Substitutions in a minibinder against coatomer subunit epsilon

The binder covers a largely helical surface of coatomer subunit epsilon, where leucine, alanine and aromatic side chains lie among polar and charged groups. It is a 65-residue minibinder that lays two helices across this surface.

Target sequence: MFLYRAYIAQRKYGVVLDDINPGAAPELQAVRMLAKYLSSEDQRYATIAEMEKKMAKSVDINNRTFLLMAASMYLYEQNTDSALRTLHQGECLECMAMSIQIFLKLDRLDLARKELKKMHEQDEDATLTQLSTAWVNLAMGGDKLQDAYYIFQEMADK

Starting binder sequence: MSILEEIKKKMKSFIKKVLKLLEEILKLQKDNKDGDKKAKKEIAKQIEEAQEYMEEFLNLYIIAN

The predicted pose of the binder on its target:
């Protein structure tokens, strides 16, 4: 699973499509779906339609990987409303971190801070919680910039 | 080197770029305490650049983890 997500991050979509068949486990199907979307503009409408059909069935809604891959596709389409609605269904740190990223791009620091509070309550020490804290501090600016620097410095040492 | 180690190296590179920008931002902030308009504009520009690097980091982190 993480191997195929790494191939997507390196833009090696063909490896993912060749190795994962459409009947694979639900998490692998979600990764393959994103690879299919990113690999060809010609397939993007069809892939979005497939994703929305699966979401309507509610079969993959509890699948964290599906929610993340679907939200990524909506963000590529510049459909922030659908991305946020998709992410709101998840209660994982990854979904919250992506939501914060979107809120910051929308200049909604108030919503980003609210979401960050949820992350702290769930897992204060998690890497994503610390990264998201540094992001919000960066967006707040002023005296928070030093706090952001210390967090990123600690991350660089890892 | 595995593909996962290459991803980790890229992620660390983005964090180092953010750190370098923050060092410059903090210096500008310190050198221009009185709120010089040009310094504030440059600080805001560099914060935006740092946020772009962090966006790339998050995309790698979420997809690769």
């Amino acid at each position: 699973m993480f191997l195929y997500r790494a191939y997507i991050a390196q833009r090696k979509y063909g490896v993912v499509l060749d190795d994962i068949n459409p009947g694979a486990a639900p998490e692998l199907q979600a990764v393959r779906m994103l690879a299919k979307y990113l690999s060809s503009e010609d397939q993007r409408y069809a892939t979005i339609a497939e994703m929305e059909k699966k979401m309507a069935k509610s079969v993959d809604i509890n699948n964290r990987t599906f929610l993340l891959m679907a939200a990524s596709m909506y963000l590529y389409e510049q459909n922030t409303d659908s991305a946020l609605r998709t992410l709101h269904q998840g209660e994982c740190l990854e979904c919250m971190a992506m939501s914060i990223q979107i809120f910051l791009k929308l200049d909604r620091l108030d919503l980003a801070r609210k979401e960050l509070k949820k992350m702290h309550e769930q897992d204060e020490d998690a890497t994503l919680t610390q990264l998201s804290t540094a992001w919000v501090n960066l967006a707040m600016g002023g005296d928070k910039l030093q706090d952001a620097y210390y967090i990123f410095q600690e991350m660089a040492d890892k | 080197m595995s593909i996962l180690e290459e991803i980790k190296k890229k992620m660390k590179s983005f964090i180092k770029k953010v750190l370098k920008l923050l060092e410059e931002i903090l210096k500008l902030q310190k050198d221009n305490k009185d709120g010089d308009k040009k310094a504030k504009k440059e600080i805001a520009k560099q914060i935006e650049e740092a946020q772009e690097y962090m966006e790339e980091f998050l995309n790698l982190y979420i997809i690769a983890n």

At the outset, the binder's first helix runs from the target's Ala6 and Gln10 past Phe152 and Tyr149 to the loop at Gly142. The second helix returns over the target's Leu138, Trp135 and Gln101 to Arg5. All structures and effects on binding described here come from computation, and none has been measured. Each candidate is compared with the parent sequence, the best design so far, and its substitutions are kept only if it ranks higher.

The first candidate, A50N, ranks lower than the parent sequence. Ala50, in the binder's second helix, only grazes target Leu138, and asparagine finds no stable partner. Binder Leu22 and Leu58 lose their respective contacts with target Phe152 and Trp135, suggesting that a larger, polar group here disturbs nearby packing.

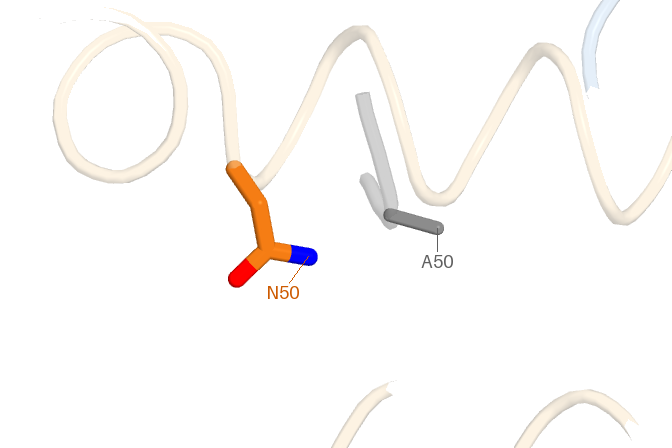
A50N is shown with the old side chain gray and the new one orange; target residues, blue in other close-ups, are too distant to be drawn. Dashes in these pictures mark polar contacts in a single prediction; the discussion ignores those that don't recur across predictions.

I3L/I63N leaves predicted affinity about the same. In the first helix, Leu3 covers target Ala6, Tyr7 and Gln10 as isoleucine did. Near the end of the second, Asn63 stays against target Arg5 and exchanges contact with Ala9 for a hydrogen bond between its backbone and that of Ala6, possibly an even trade.

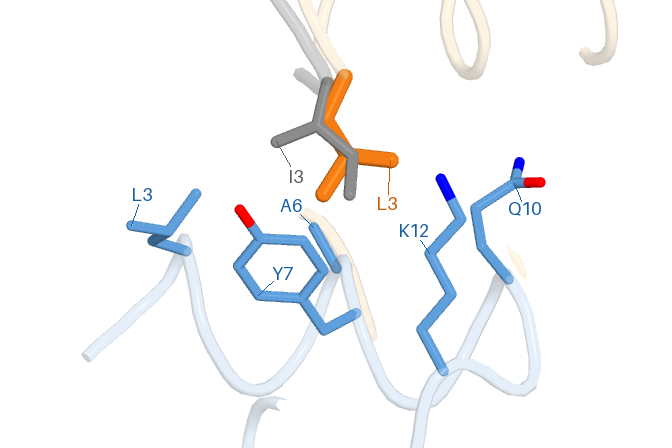
I3L is shown with target Leu3, Ala6, Tyr7 and Gln10.

I47P/Y61G ranks far worse. In the second helix, Ile47 rested on target Leu138 and Leu145, and Tyr61 on target Thr127 and Leu128. Neither replacement holds a lasting contact, and the binder shifts position. Proline and glycine also tend to destabilize helices, which may compound the lost packing.

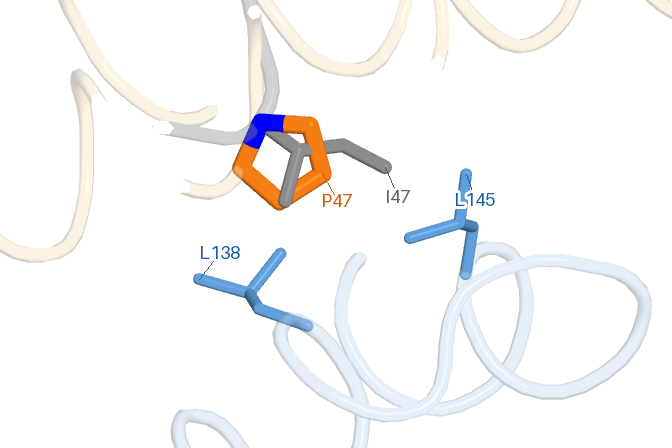
I47P is shown with target Leu138 and Leu145.

With L22I, in the first helix, the ranking hardly moves. Isoleucine keeps leucine's contacts with target Leu138, Tyr149 and Phe152. Nearby, binder Ile25 gains target Leu145, perhaps compensating as binder Leu26 loses some packing and Gln29 loses its hydrogen bond to the backbone of target Gly142.

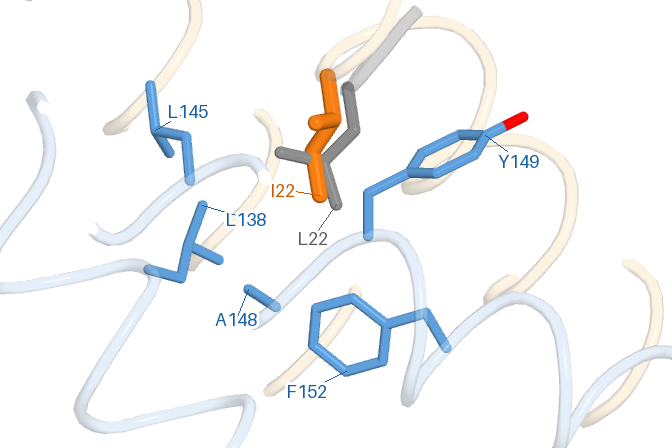
L22I is shown among target Leu138, Leu145, Tyr149 and Phe152.

Q29F/I47M comes out far behind in the prediction. Phe29 lies against target Leu145, but its ring cannot supply glutamine's hydrogen bond to Gly142. Met47 retains isoleucine's partners, target Leu138 and Leu145. The added bulk may fit poorly beside the target loop, although either substitution could be responsible.

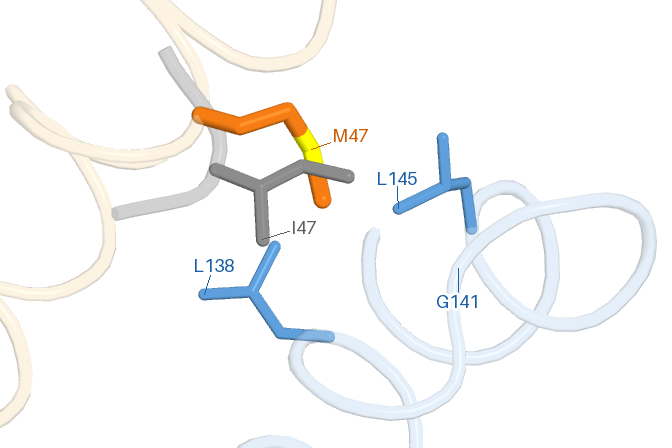
I47M is shown with target Leu138, Gly141 and Leu145.

I15M/E23R, both in the first helix, ranks about level with the parent sequence. Met15 preserves the nonpolar contact with target Phe152 and Ala156. Arg23 lacks glutamate's hydrogen bond to target Tyr149 but still lies against that residue, so the retained packing may be enough.

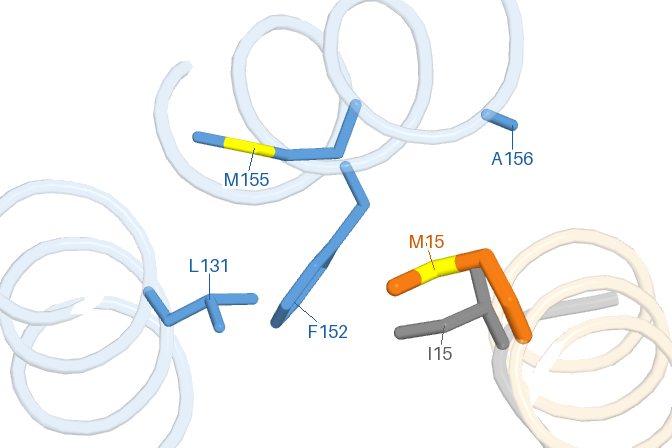
I15M is shown with target Phe152, Met155 and Ala156.

For I3S/E55H/L60A, predicted affinity is lower. Ser3 only brushes the target patch around Tyr7 that isoleucine covered, and Ala60 scarcely reaches leucine's partner, target Ala9. His55 keeps a hydrogen bond to target Gln101 but lacks glutamate's salt bridge to Lys105. Reduced nonpolar contact and the missing charge pair could both contribute.

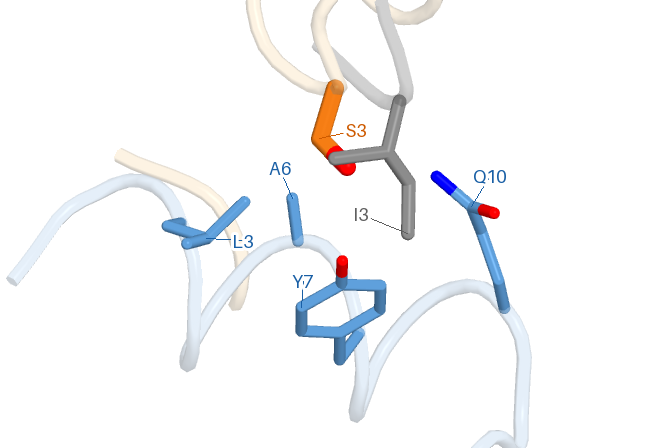
I3S is shown with target Leu3, Ala6, Tyr7 and Gln10.

Q51M is computed to be roughly neutral. Glutamine at this second-helix position touched target Leu138, while methionine also reaches Leu104, Trp135 and Ala139. Touching more of the target does not by itself raise predicted affinity.

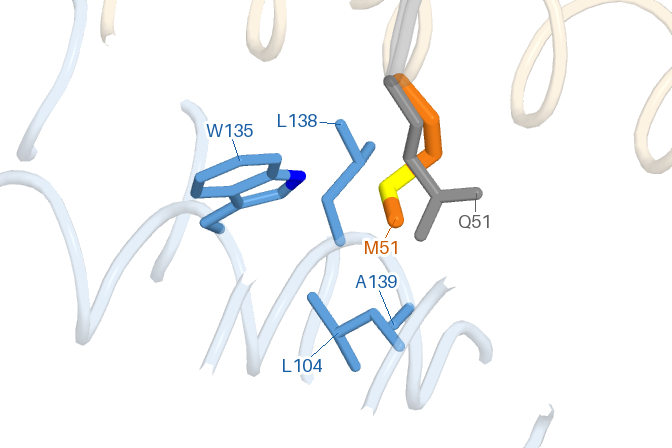
Q51M is shown among target Leu104, Trp135, Leu138 and Ala139.

K12I ranks worse. Lys12, in the binder's first helix, has only a glancing contact with target Lys158, and isoleucine has no consistent one. The contacts do not explain the decline.

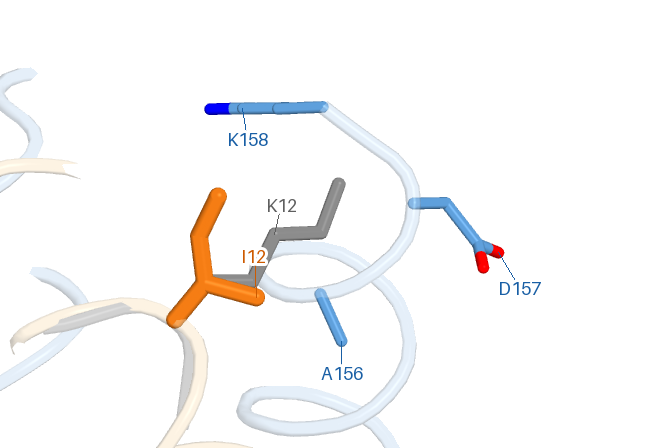
K12I is shown near target Ala156, Asp157 and Lys158.

I15L/Q51S/N65S ranks higher and becomes the parent sequence. Leu15 keeps target Phe152 and Ala156 and adds Met155, so leucine's branching may suit this nonpolar patch. Ser51 largely withdraws from target Leu138, while the terminal Ser65 preserves the backbone hydrogen bond to target Arg5. The gain cannot be assigned to any one substitution.

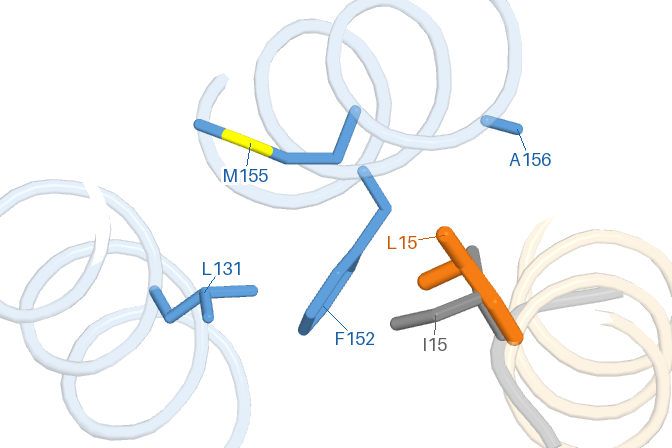
I15L is shown with target Phe152, Met155 and Ala156.

Against this new parent sequence, I3L/L19H/E55Q is computed to be unfavorable. Binder Leu3 keeps isoleucine's partners, but His19 in the first helix loses leucine's contact with target Phe152. Gln55 retains only target Trp135, giving up the hydrogen bond to Gln101 and the salt bridge to Lys105. As with histidine, removing the charge at 55 is a plausible cost.

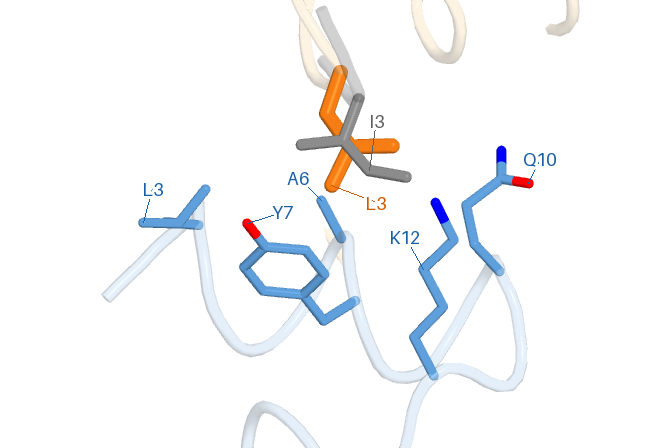
I3L is shown beside target Leu3, Ala6, Tyr7 and Gln10.

Predicted affinity is much lower for Q29T/S65D. Threonine, shorter than glutamine, loses the hydrogen bond to target Gly142 and merely skims Leu145. Asp65 loses the backbone bond to target Arg5 and only grazes Phe2. Releasing polar contacts at both ends of the interface may account for the drop.

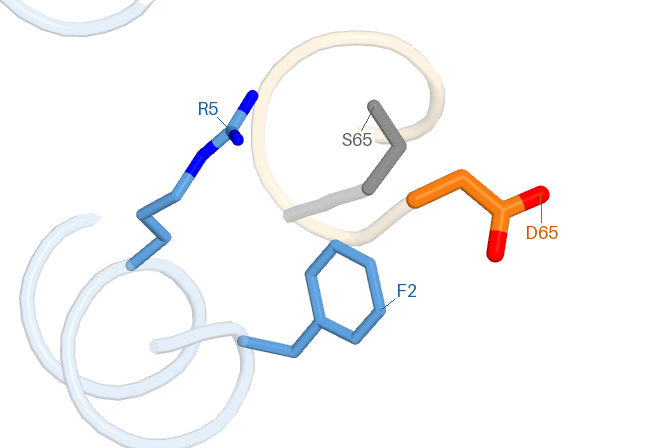
S65D is shown with target Phe2 and Arg5.

M54W/S65I comes out behind in the prediction. In the second helix, Trp54 meets the same target residues as methionine, Leu131, Trp135 and Phe152, so its bulk brings no new partner and may crowd the site. Ile65 also gives up the backbone hydrogen bond to target Arg5.

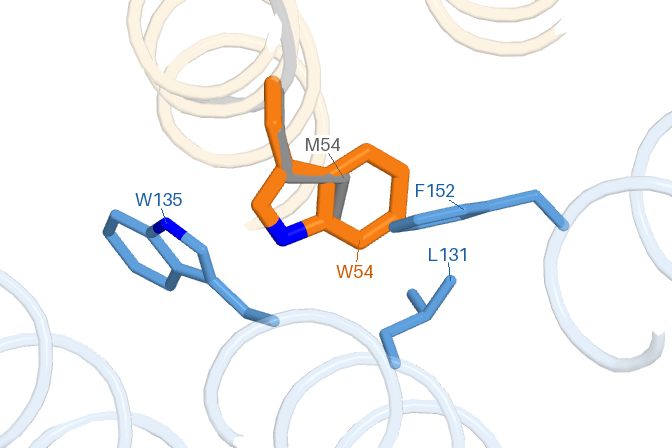
M54W is shown among target Leu131, Trp135 and Phe152.

M54V alone is computed to be favorable and is carried forward. Valine keeps target Trp135 and Phe152 while letting go of Leu131, and binder Ile63 gains contact with target Ala9. A compact nonpolar side chain may seat the helix more comfortably against the aromatic rings, even though some packing elsewhere is lost.

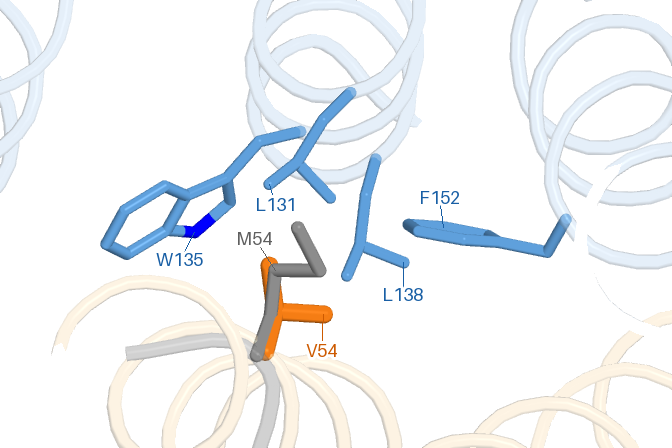
M54V is shown among target Leu131, Trp135, Leu138 and Phe152.

E55D/I62L ranks better, and both substitutions enter the parent sequence. Asp55 keeps the salt bridge to target Lys105 and makes a hydrogen bond to Gln101 that glutamate lacked in the preceding design. Where Ile62 had become only loosely engaged, Leu62 settles against target Glu94 and Leu128, its backbone bonding to Arg5. Binder Ser51 also gains a hydrogen bond to target Trp135. Together the changes appear to improve the fit of the second helix.

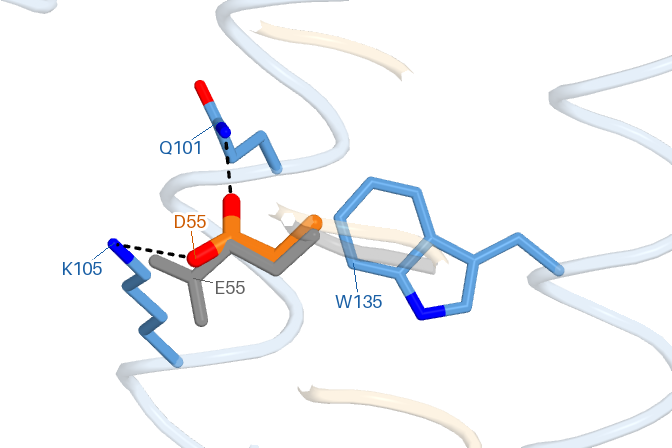
E55D is shown with target Gln101, Lys105 and Trp135.

L15Q/L19R/Q29K lowers predicted affinity. Gln15 and Arg19 both lose the contact that leucine made with target Phe152. Gln15 gains a hydrogen bond to the backbone of target Met155, and Lys29 trades the bond to target Gly142 for a salt bridge with Asp143. These polar links apparently do not repay the lost nonpolar packing.

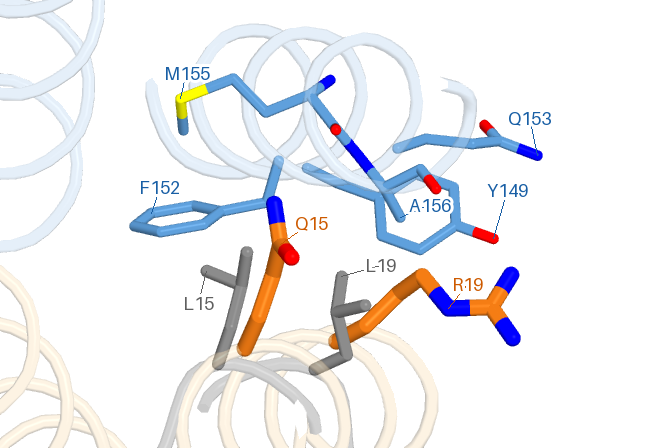
L19R and L15Q are shown with target Tyr149, Phe152, Gln153 and Met155.

E23R/L26F/L58M comes out about even in the prediction. Arg23 keeps a hydrogen bond to target Tyr149, and Phe26 covers target Leu145, Gln146 and Tyr149 as leucine did. Met58 holds target Leu131 and Trp135 but loses Ala97 and Gln101. New hydrogen bonds from binder Glu6 and Lys10 to target Gln10 may offset this and further losses at binder Leu22 and Gln29.

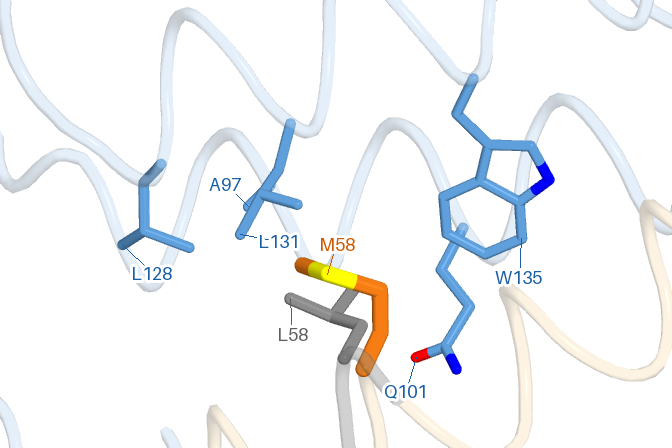
L58M is shown with target Ala97, Gln101, Leu131 and Trp135.

For V18I/E23R/L26F, predicted affinity is essentially unchanged. Ile18 meets target Phe152 as valine did, and Arg23 and Phe26 preserve the contacts around target Tyr149. Binder Leu22 moves from target Leu138 to Leu145, while binder Leu15 and Gln29 lose their links to target Phe152 and Gly142. Larger side chains along the first helix seem to rearrange its fit without improving it.

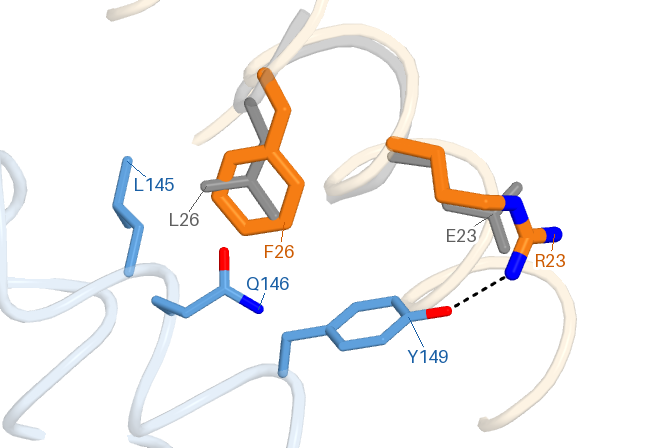
L26F and E23R are shown with target Leu145, Gln146 and Tyr149.

E6S/V54E ranks lower. Binder position 6, in the first helix, hardly reaches target Gln10 with either side chain. Glu54 keeps target Trp135 but leaves Phe152 for Gln101, and binder Ser51 loses its hydrogen bond. Placing a charge in valine's nonpolar site is the likelier cause, though it is not tested alone.

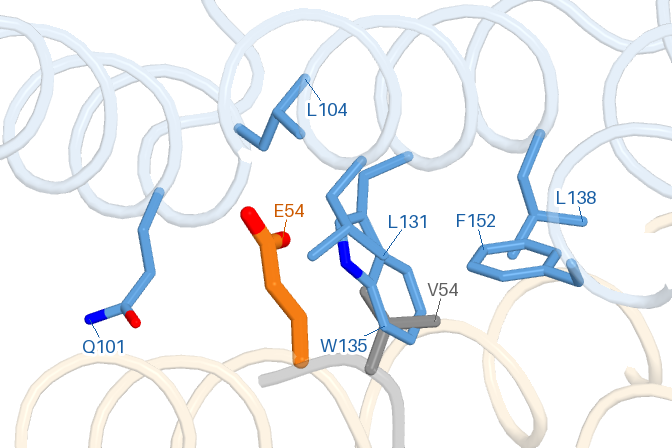
V54E is shown with target Gln101, Trp135 and Phe152.

The best design overall carries I15L/Q51S/M54V/E55D/I62L/N65S. It ranks far higher than the starting sequence, and its interface is predicted with confidence.

Final binder sequence: MSILEEIKKKMKSFLKKVLKLLEEILKLQKDNKDGDKKAKKEIAKQIEEASEYVDEFLNLYLIAS

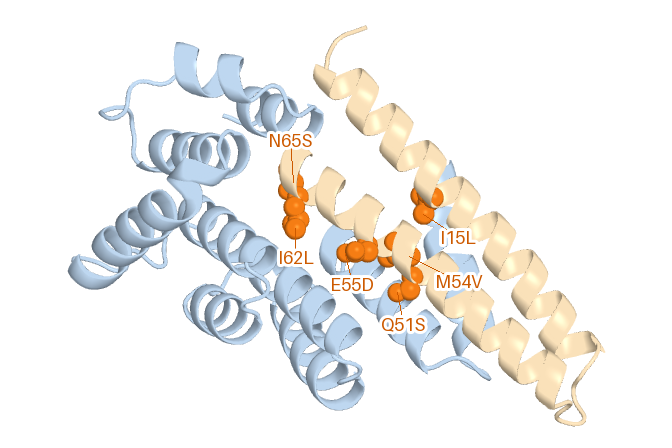
The final complex is shown with the target pale blue, the binder pale orange and the side chains that differ from the start as orange spheres.

The predictions favor a binder with a closely fitted nonpolar center. Leucines at binder positions 15, 19 and 22, together with Val18, gather around target Phe152. A compact valine at 54 meets target Trp135 and Phe152, and it is the only substitution shown to help on its own. Binder Ile3, Ile47, Leu58, Tyr61 and Leu62 extend the packing toward the ends. Similar nonpolar residues appear tolerated at 3, 18 and 22, as do arginine at 23 and phenylalanine at 26.

Around that center, the favored design has an acidic side chain at 55, with aspartate engaging target Lys105 and Gln101, a serine at 51 bonded to target Trp135, and backbone near the binder's C-terminus bonded to target Arg5. Glutamine at 29 is worth keeping, since every candidate that replaces it ranks lower, although each carries other changes and its hydrogen bond is sometimes lost without penalty. The predictions argue against asparagine at 50 and isoleucine at 12. With less certainty, because the substitutions come in groups, they also argue against helix-breaking residues in the second helix, great bulk or charge at 54, and polar replacements for the side chains that cover target Phe152.